The starting design was an antibody fragment, a VH paired with a VL, seated against the helices and strand edge of a DsrE family protein from a Nitrospirota bacterium.

The target: MKNILLVIDGPPDGKTAEKLRMGVGLTLDDGNKVSALLIDEGVFTASGLAREDRPDRPAWYEIDKHLEIFGDLNIDLIAHEPSVRGRDLRLDRFGIRLAVDKEVSLLLENADIVIT

The starting design: VH: DVQLQESGPSLVKPSQTLSLTCSVTGDSIKYQTYSWIRKFPGNRLEYMGYVRSSGNAYYNPSLKSRISITRDTSKNQYYLDLNSVTTEDTATYYCANYNGDYWGQGTLVTVSA VL: DIVLTQSPATLSVTPGNSVSLSCRASQSILISLHWYQQKSHESPRLLIKAAEILESGIPSRFSGSGSGTDFTLSINSVETEDFGMYFCQQNFNKPWTFGGGTKLEIK

Predicted complex (target, then binder):
């Protein structure tokens, strides 16, 4: 079993959508446990705040769809608490767990594979 | 301030469906995830499941297909249905937000013939 | 399922003295361990998250420590308002689970 940690640190755009799709795909191998960490600008991915002024931004339906699939597949969805607090966001959406700095460090240390 | 309040019957007969309502004030449930937790006699707590902002739910495997958690965003309420109850389902039922910092007061439900 | 074992089951203390409550996990949960207080006829109240972080409004006489499988809740100079049940809870892996509780009572 490999612990795989996806790090989503950028805005809700096409690159973020590709990482989320990859995360779903990685669970097809029963030997993988996948978790996703939203940090820095990545916390906006799950905020429900649309960024509709960016023509290159993926349809946020695609991002929301993959986050819902994460819940159905028991992929842990984790948000960096200081990143959320510093942006005055509430991220109960999608069943997101908040993690403090020490917890984030341990998640990174204990992952077999970190995908950035 | 977010406040949660459970309501429903205090007595349910075996084999029936236990149905509870959680009313939420101070926040819209449309964008948040909310949970049901129960406390058995003898102080054992069980996390039952949650309903996400999409309306999709997660259920503790121990409850298998007996449980349904749903919501009505127009009333700002979410619901627990637990089917085919037995006396072992006698517990105090709590609603709470996903991260556990807001809880309702709890409602005792007794399953008895 | 991850089992959380709390000890002792009951802890009797004279107000003013200090106590420690133990929670042990059946496998490593890193620091994804949270402590709740529940007084008679009240709902659970979150005290400490992520093993050591005090919730807003919780008195500084409460503290938490530990990582991996062994966790401790400490209360320095217990006050009469502190008597009640204490539960640990993990959210590392689903299903999320609670410990069996420690009852803190007056000696």
């Amino acid at each position: 079993m490999k612990n795989i940690l996806l790090v989503i640190d950028g805005p809700p755009d096409g690159k973020t959508a590709e990482k989320l799709r990859m995360g779903v795909g990685l669970t097809l191998d029963d030997g993988n446990k996948v978790s996703a960490l939203l940090i820095d600008e990545g916390v906006f991915t799950a905020s429900g705040l649309a960024r509709e002024d960016r023509p290159d931004r993926p349809a946020w339906y695609e991002i929301d769809k993959h986050l819902e699939i994460f819940g159905d597949l028991n992929i842990d969805l984790i948000a960096h608490e200081p990143s959320v607090r510093g942006r005055d966001l509430r991220l109960d959406r999608f069943g997101i767990r908040l993690a403090v700095d020490k917890e984030v460090s341990l998640l990174l240390e204990n992952a077999d594979i970190v995908i950035t | 301030d977010v406040q949660l309040q459970e309501s429903g019957p205090s007595l349910v007969k075996p084999s029936q469906t236990l149905s509870l309502t959680c009313s939420v004030t101070g926040d819209s449930i449309k964008y948040q995830t909310y949970s049901w937790i129960r406390k058995f006699p003898g102080n054992r707590l069980e996390y039952m499941g949650y309903v996400r902002s999409s309306g999709n739910a997660y259920y503790n495997p121990s409850l298998k297909s007996r449980i349904s958690i749903t919501r009505d965003t127009s009333k700002n309420q979410y619901y627990l249905d637990l089917n085919s109850v037995t006396t072992e389902d006698t517990a105090t039922y709590y609603c709470a937000n996903y991260n556990g910092d807001y809880w309702g007061q709890g409602t005792l439900v007794t399953v008895s013939a | 399922d991850i089992v959380l074992t709390q000890s002792p089951a009951t802890l009797s203390v004279t107000p003013g003295n200090s106590v420690s409550l133990s929670c042990r996990a059946s496998q490593s949960i890193l620091i994804s361990l949270h402590w709740y207080q529940q007084k008679s006829h009240e709902s659970p109240r979150l005290l400490i998250k992520a093993a050591e972080i005090l919730e807003s409004g919780i008195p500084s006489r409460f503290s938490g420590s530990g990582s991996g499988t062994d966790f401790t809740l400490s209360i320095n100079s217990v006050e009469t308002e502190d008597f009640g049940m204490y539960f640990c809870q993990q959210n590392f892996n689903k299903p999320w689970t609670f410990g069996g509780g420690t009852k803190l009572e007056i000696k």

Everything here, structures and binding outcomes alike, was predicted from models rather than measured. Numbering runs sequentially along each chain, and residues without a VH or VL label belong to the target.

On the heavy side, VH R52 formed salt bridges with target E68 and D72, VH D27 paired with R90, and VH T33 and VH Y98 hydrogen-bonded to the target's backbone at D92 and G95. On the light side, VL L30 and VL I31 lay along the helix running from K102 to N110. That was our first baseline.

We began with VH Y31D. Judged against the baseline, its predicted hold on the target was firmer. Both tyrosine and aspartate only grazed target R93, so direct contacts did not explain the gain, though a negative charge near an arginine may have helped from a distance. The mutation was kept.

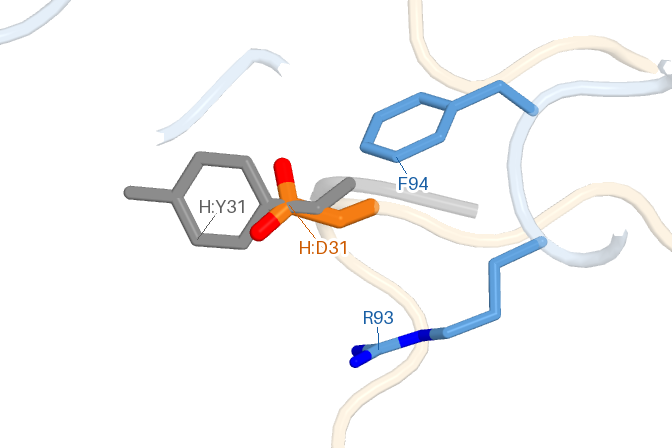
VH Y31D beside target R93 and F94, with the old side chain gray, the new one orange and target residues blue. Throughout, dashed lines are the polar contacts of just the one model drawn; the text goes by what most predictions agree on, which may be fewer bonds.

Relative to that baseline, VH Y98F strengthened the modeled association. In CDR-H3, the tyrosine had hydrogen-bonded to the backbone of target G95 and rested on G95 and I96. Phenylalanine gave up the bond but extended the packing to R97, while VH T33 gained a backbone bond with D92. The ring apparently mattered more than its hydroxyl. This mutation also stayed.

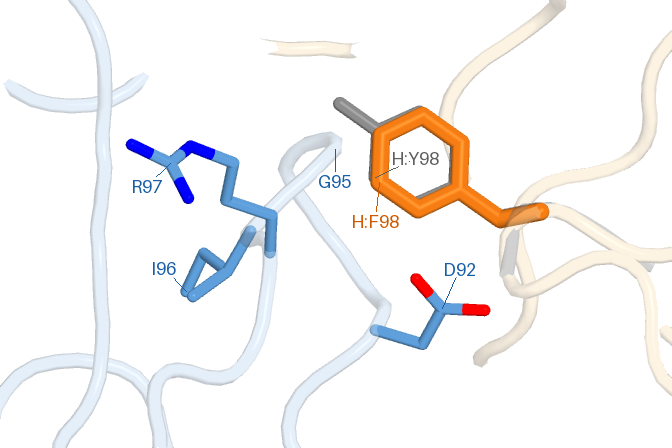
VH Y98F with target D92, G95, I96 and R97.

Upon VL S32K, the complex was predicted to form far less readily. Serine had hydrogen-bonded to target E103. Lysine made a salt bridge there, but also brought its positive charge close to R97. The pose shifted, and VH T33 lost its bonds to D92. Repulsion and bulk probably outweighed the new ion pair, and the baseline stood.

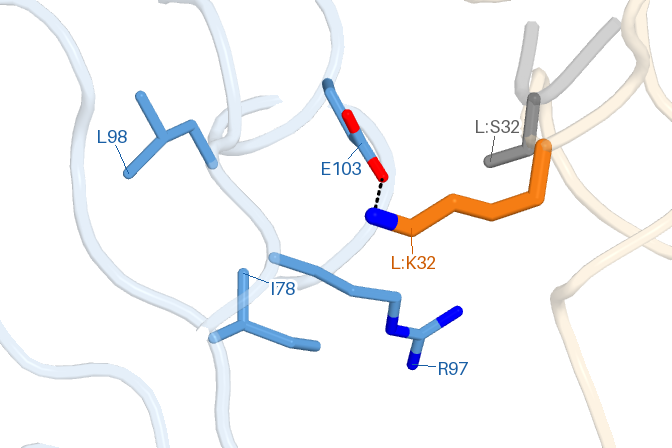
VL S32K with target R97, L98 and E103.

Now, when it came to VH R52Q + VH Y58W + VL I31A, predicted binding got much worse. No reliable pose emerged, so there were no new contacts to read. Glutamine lacked the charge that VH R52 had offered E68 and D72, tryptophan enlarged the ring beside N74, and alanine shortened a side chain lying on the target's helix. Any of them could have contributed.

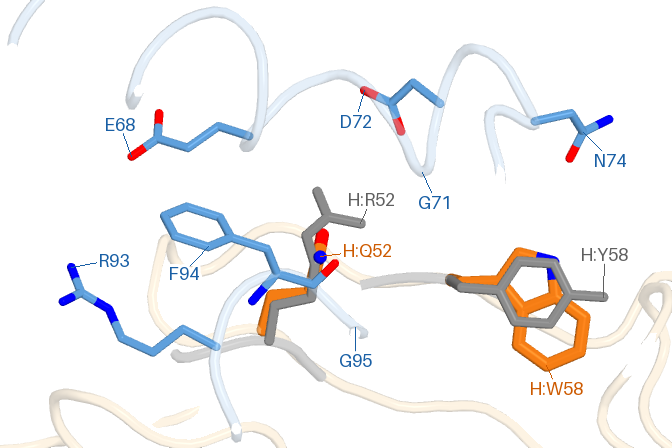
VH R52Q + VH Y58W with target E68, G71, D72, N74 and F94.

With VH Y50I, the computed hold was looser than the baseline's. The tyrosine had only brushed target G95, and isoleucine made no lasting contact. But VH R52 also lost its salt bridge to E68, and VH S54 its packing there. Perhaps the ring had been propping up CDR-H2. We stayed with tyrosine.

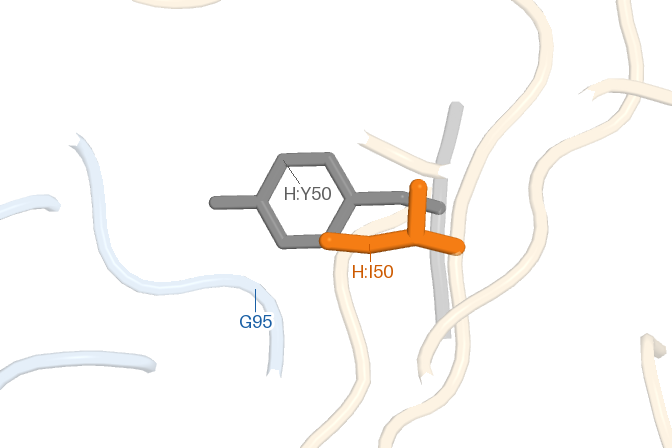
VH Y50I near target G95.

VH Y50S + VH R52L + VH F98L greatly weakened the predicted association. Serine made no stable contact. Leucine at VH 52 still lay on target F94 but could not pair with E68 or D72, and leucine at VH 98 merely skimmed D92 and I96, where the ring had covered G95 through R97. Charge and packing went together, so the blame could not be divided.

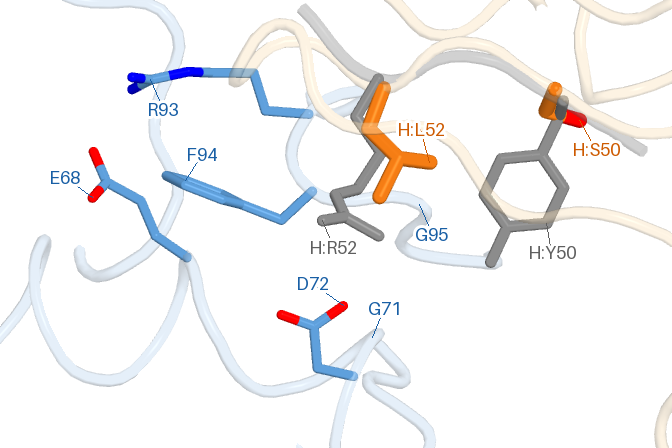
VH R52L + VH Y50S with target E68, D72, F94 and G95.

With VH S53A, the modeled complex formed more readily. Serine's hydroxyl had bonded to the backbone of target R93. Alanine lost that bond but kept the packing and the backbone-to-backbone bond, and VH D31 gained both a salt bridge and a backbone bond with R93. Removing the hydroxyl may have let the loops settle around that arginine. This became the baseline.

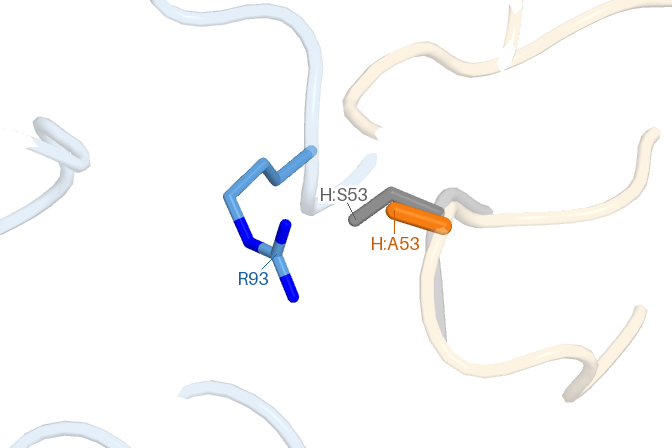
VH S53A against target R93.

As for VH Q32G + VH N99Y + VL I29V, predicted binding got better. Glycine gave up the glutamine's hydrogen bond to target R90 and its packing on D92, and VL 29 had no consistent contact either way. At VH 99, asparagine had hardly reached the target, whereas tyrosine packed against D92 and L98 and bonded to the backbone of D92 and I96. That made it the plausible contributor, though it was never tested alone. All three were carried forward.

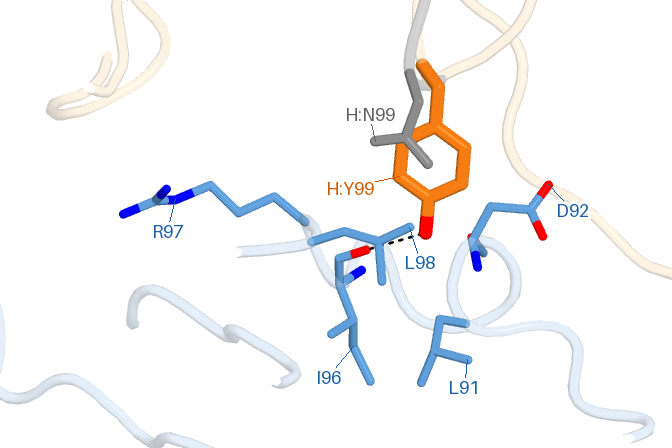
VH N99Y among target L91, D92, I96, R97 and L98.

Judged against this new baseline, VL S32A had a predicted hold neither appreciably firmer nor looser. Serine's hydrogen bonds to target R97 and E103 gave way to faint contact. Polar bonds often do little more than replace bonds to water. Recalling the lysine, we can infer that being small and uncharged mattered more here. Serine remained.

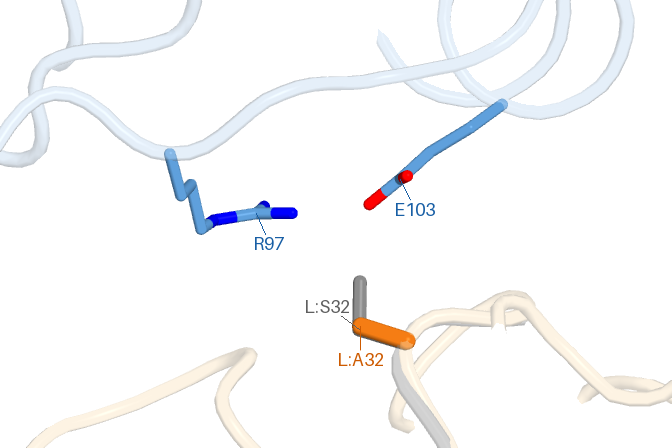
VL S32A between target R97 and E103.

VH D31Y + VH Y99A + VL L30I weakened the computed association. The VL isoleucine covered target L106, L107 and N110 just as leucine had. Meanwhile, VH 31 lost its salt bridge to R93, and alanine at VH 99 lost the tyrosine's packing and backbone bonds. The two VH mutations were the likelier causes, and we kept none of the three.

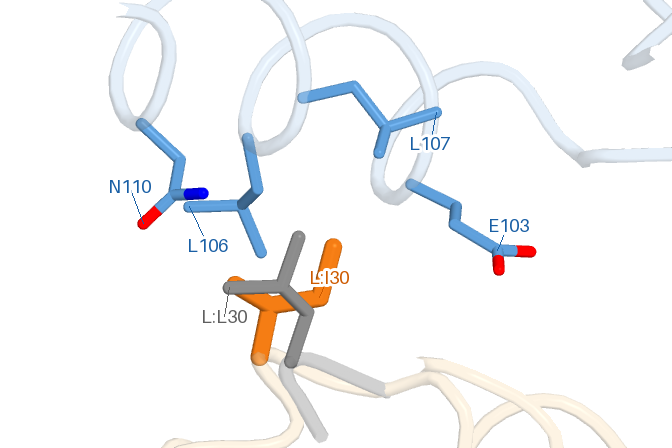
VL L30I with target L106, L107 and N110.

Upon VH G32E + VH R52N + VL A50L, the complex was expected to form far less readily, and the model could not place the antibody with confidence. Asparagine removed the charge facing target E68 and D72, glutamate put an acid near D92, and leucine added bulk near V100. Every design that replaced VH R52 had fared much worse, although each carried other mutations too.

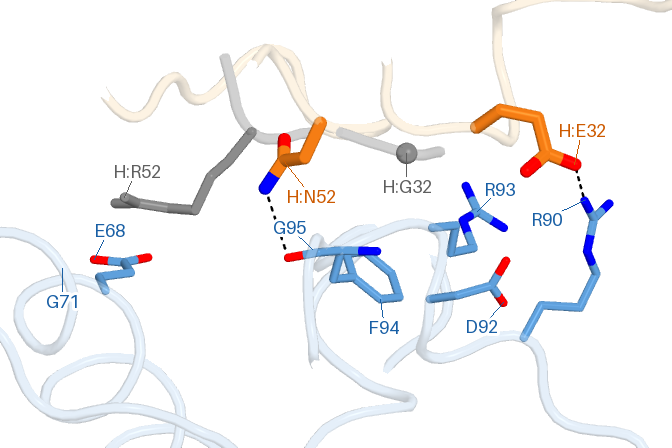
VH R52N + VH G32E with target E68, R90, D92, R93 and F94.

Turning to VL N93Q, predicted binding stayed about where it was. In CDR-L3, asparagine had hydrogen-bonded to target K33, while the longer glutamine only brushed it. That bond, to a flexible lysine, seemed to be worth little. The baseline was unchanged.

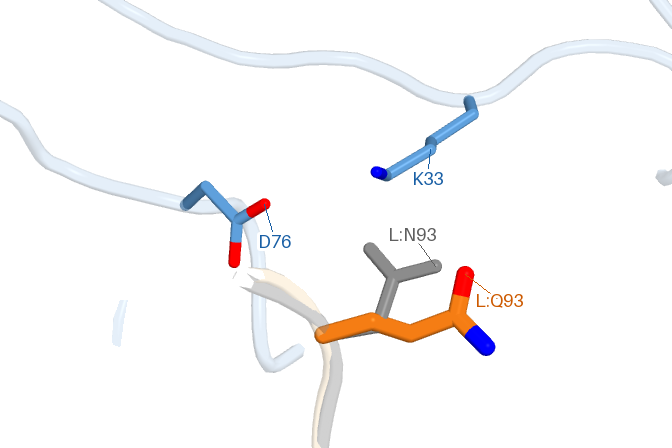
VL N93Q near target K33 and D76.

Against the baseline, VH D101T + VL S32A + VL N93Q again gave much the same modeled hold. VH 101 made no sustained contact as either residue, and the VL mutations shed the bonds to target R97, E103 and K33. Those bonds looked dispensable even together, but there was no gain to carry forward.

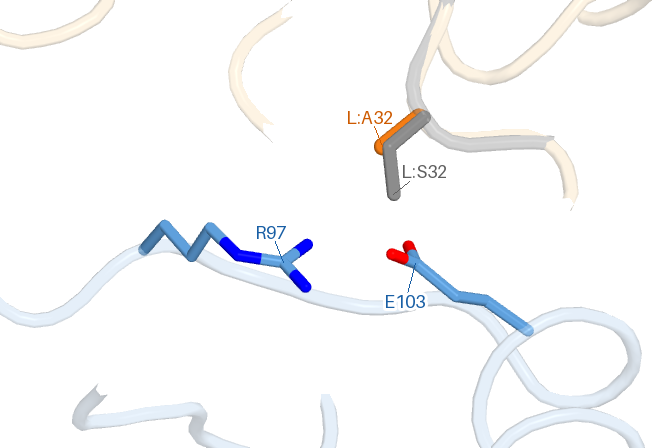
VL S32A with target R97 and E103.

VH K30R + VH T33N + VH Y58L sharply weakened the predicted association. Arginine, like lysine, only grazed target R93. Asparagine lost the threonine's hydrogen bonds with D92, and leucine packed on G71 where tyrosine had packed on N74. The pose moved, taking VH R52 off G71 and F94 and breaking the backbone bond between VH A53 and R93. Threonine may have helped hold the loops in register, though this design could not isolate it.

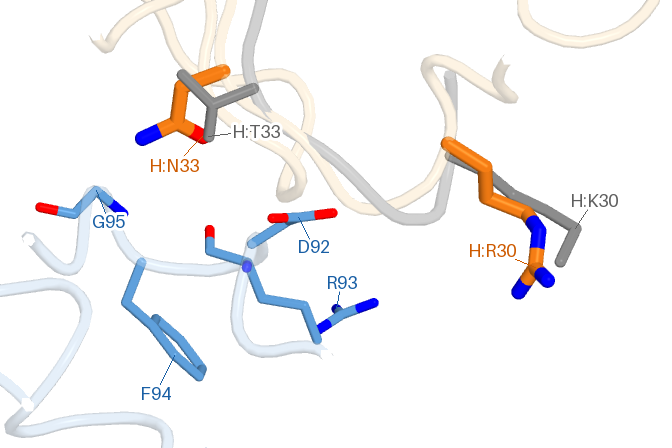
VH T33N + VH K30R along target D92, R93, F94 and G95.

With VH Y58G alone, the computed complex formed less readily. Tyrosine had rested against target N74, and glycine left that surface uncovered. The ring's packing probably counted, though glycine's flexibility might also have unsettled CDR-H2. The tyrosine stayed.

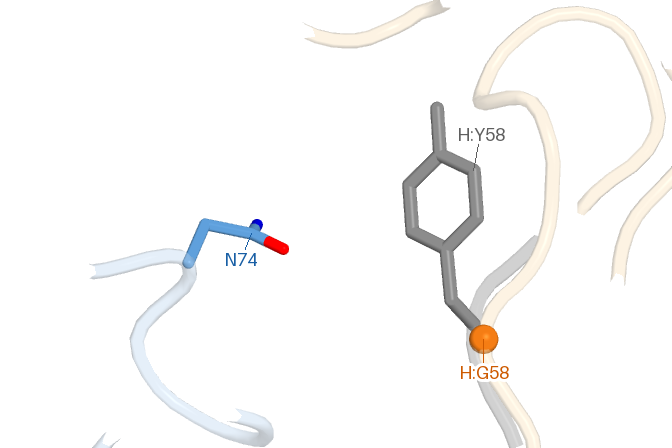
VH Y58G beside target N74.

When it came to VH D27N + VH D31R + VL I31V, predicted binding got much worse. Asparagine lost the salt bridge to target R90, arginine faced R93 with a like charge, and valine kept K102 and E103 but fell short of L106. Spoiling both acid-arginine pairs was a plausible cause, though the lost packing may have contributed.

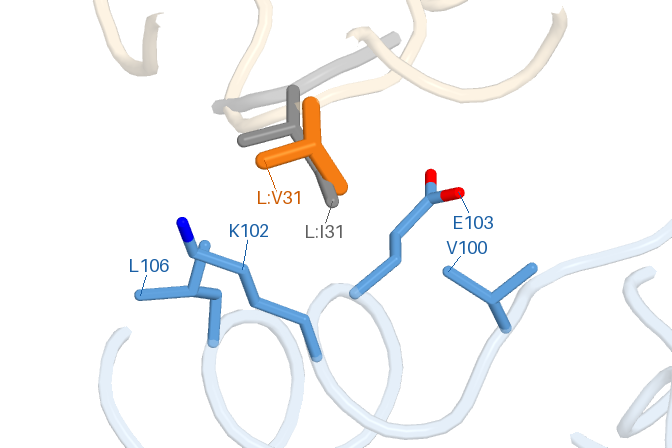
VL I31V with target K102, E103 and L106.

So the best design overall carried VH Y31D + VH Q32G + VH S53A + VH Y98F + VH N99Y + VL I29V. It was predicted to bind far better than the start, with a confidently modeled interface.

Its sequence: VH: DVQLQESGPSLVKPSQTLSLTCSVTGDSIKDGTYSWIRKFPGNRLEYMGYVRASGNAYYNPSLKSRISITRDTSKNQYYLDLNSVTTEDTATYYCANFYGDYWGQGTLVTVSA VL: DIVLTQSPATLSVTPGNSVSLSCRASQSVLISLHWYQQKSHESPRLLIKAAEILESGIPSRFSGSGSGTDFTLSINSVETEDFGMYFCQQNFNKPWTFGGGTKLEIK

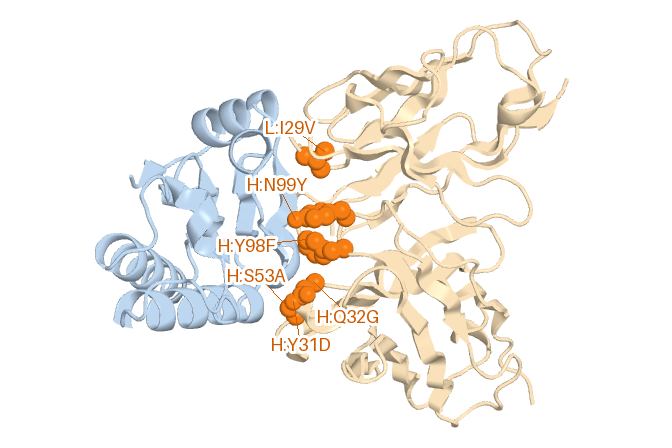
The whole final complex, with the target pale blue, the binder pale orange and side chains that differ from the start as orange spheres.

What did this target want? The predictions favored matched charges: acids at VH 27 and VH 31 facing R90 and R93, and arginine at VH 52 facing E68 and D72. Along the target's stretch from D92 to L98, they favored threonine at VH 33, alanine at VH 53, phenylalanine at VH 98 and tyrosine at VH 99, combining backbone hydrogen bonds with close packing. They also favored tyrosines at VH 50 and VH 58, and the best design kept branched hydrophobic side chains at VL 30 and VL 31 against the helix around L106. The cases for VH 27, 33, 52 and 99 and for VL 31 rested on combined mutations.

The side-chain hydrogen bonds at VL 32 and VL 93 appeared optional. What the predictions argued against was stripping away those aromatic rings, giving up the charge at VH 52, or placing a positive side chain beside target R93 or R97, even when it gained a salt bridge in return.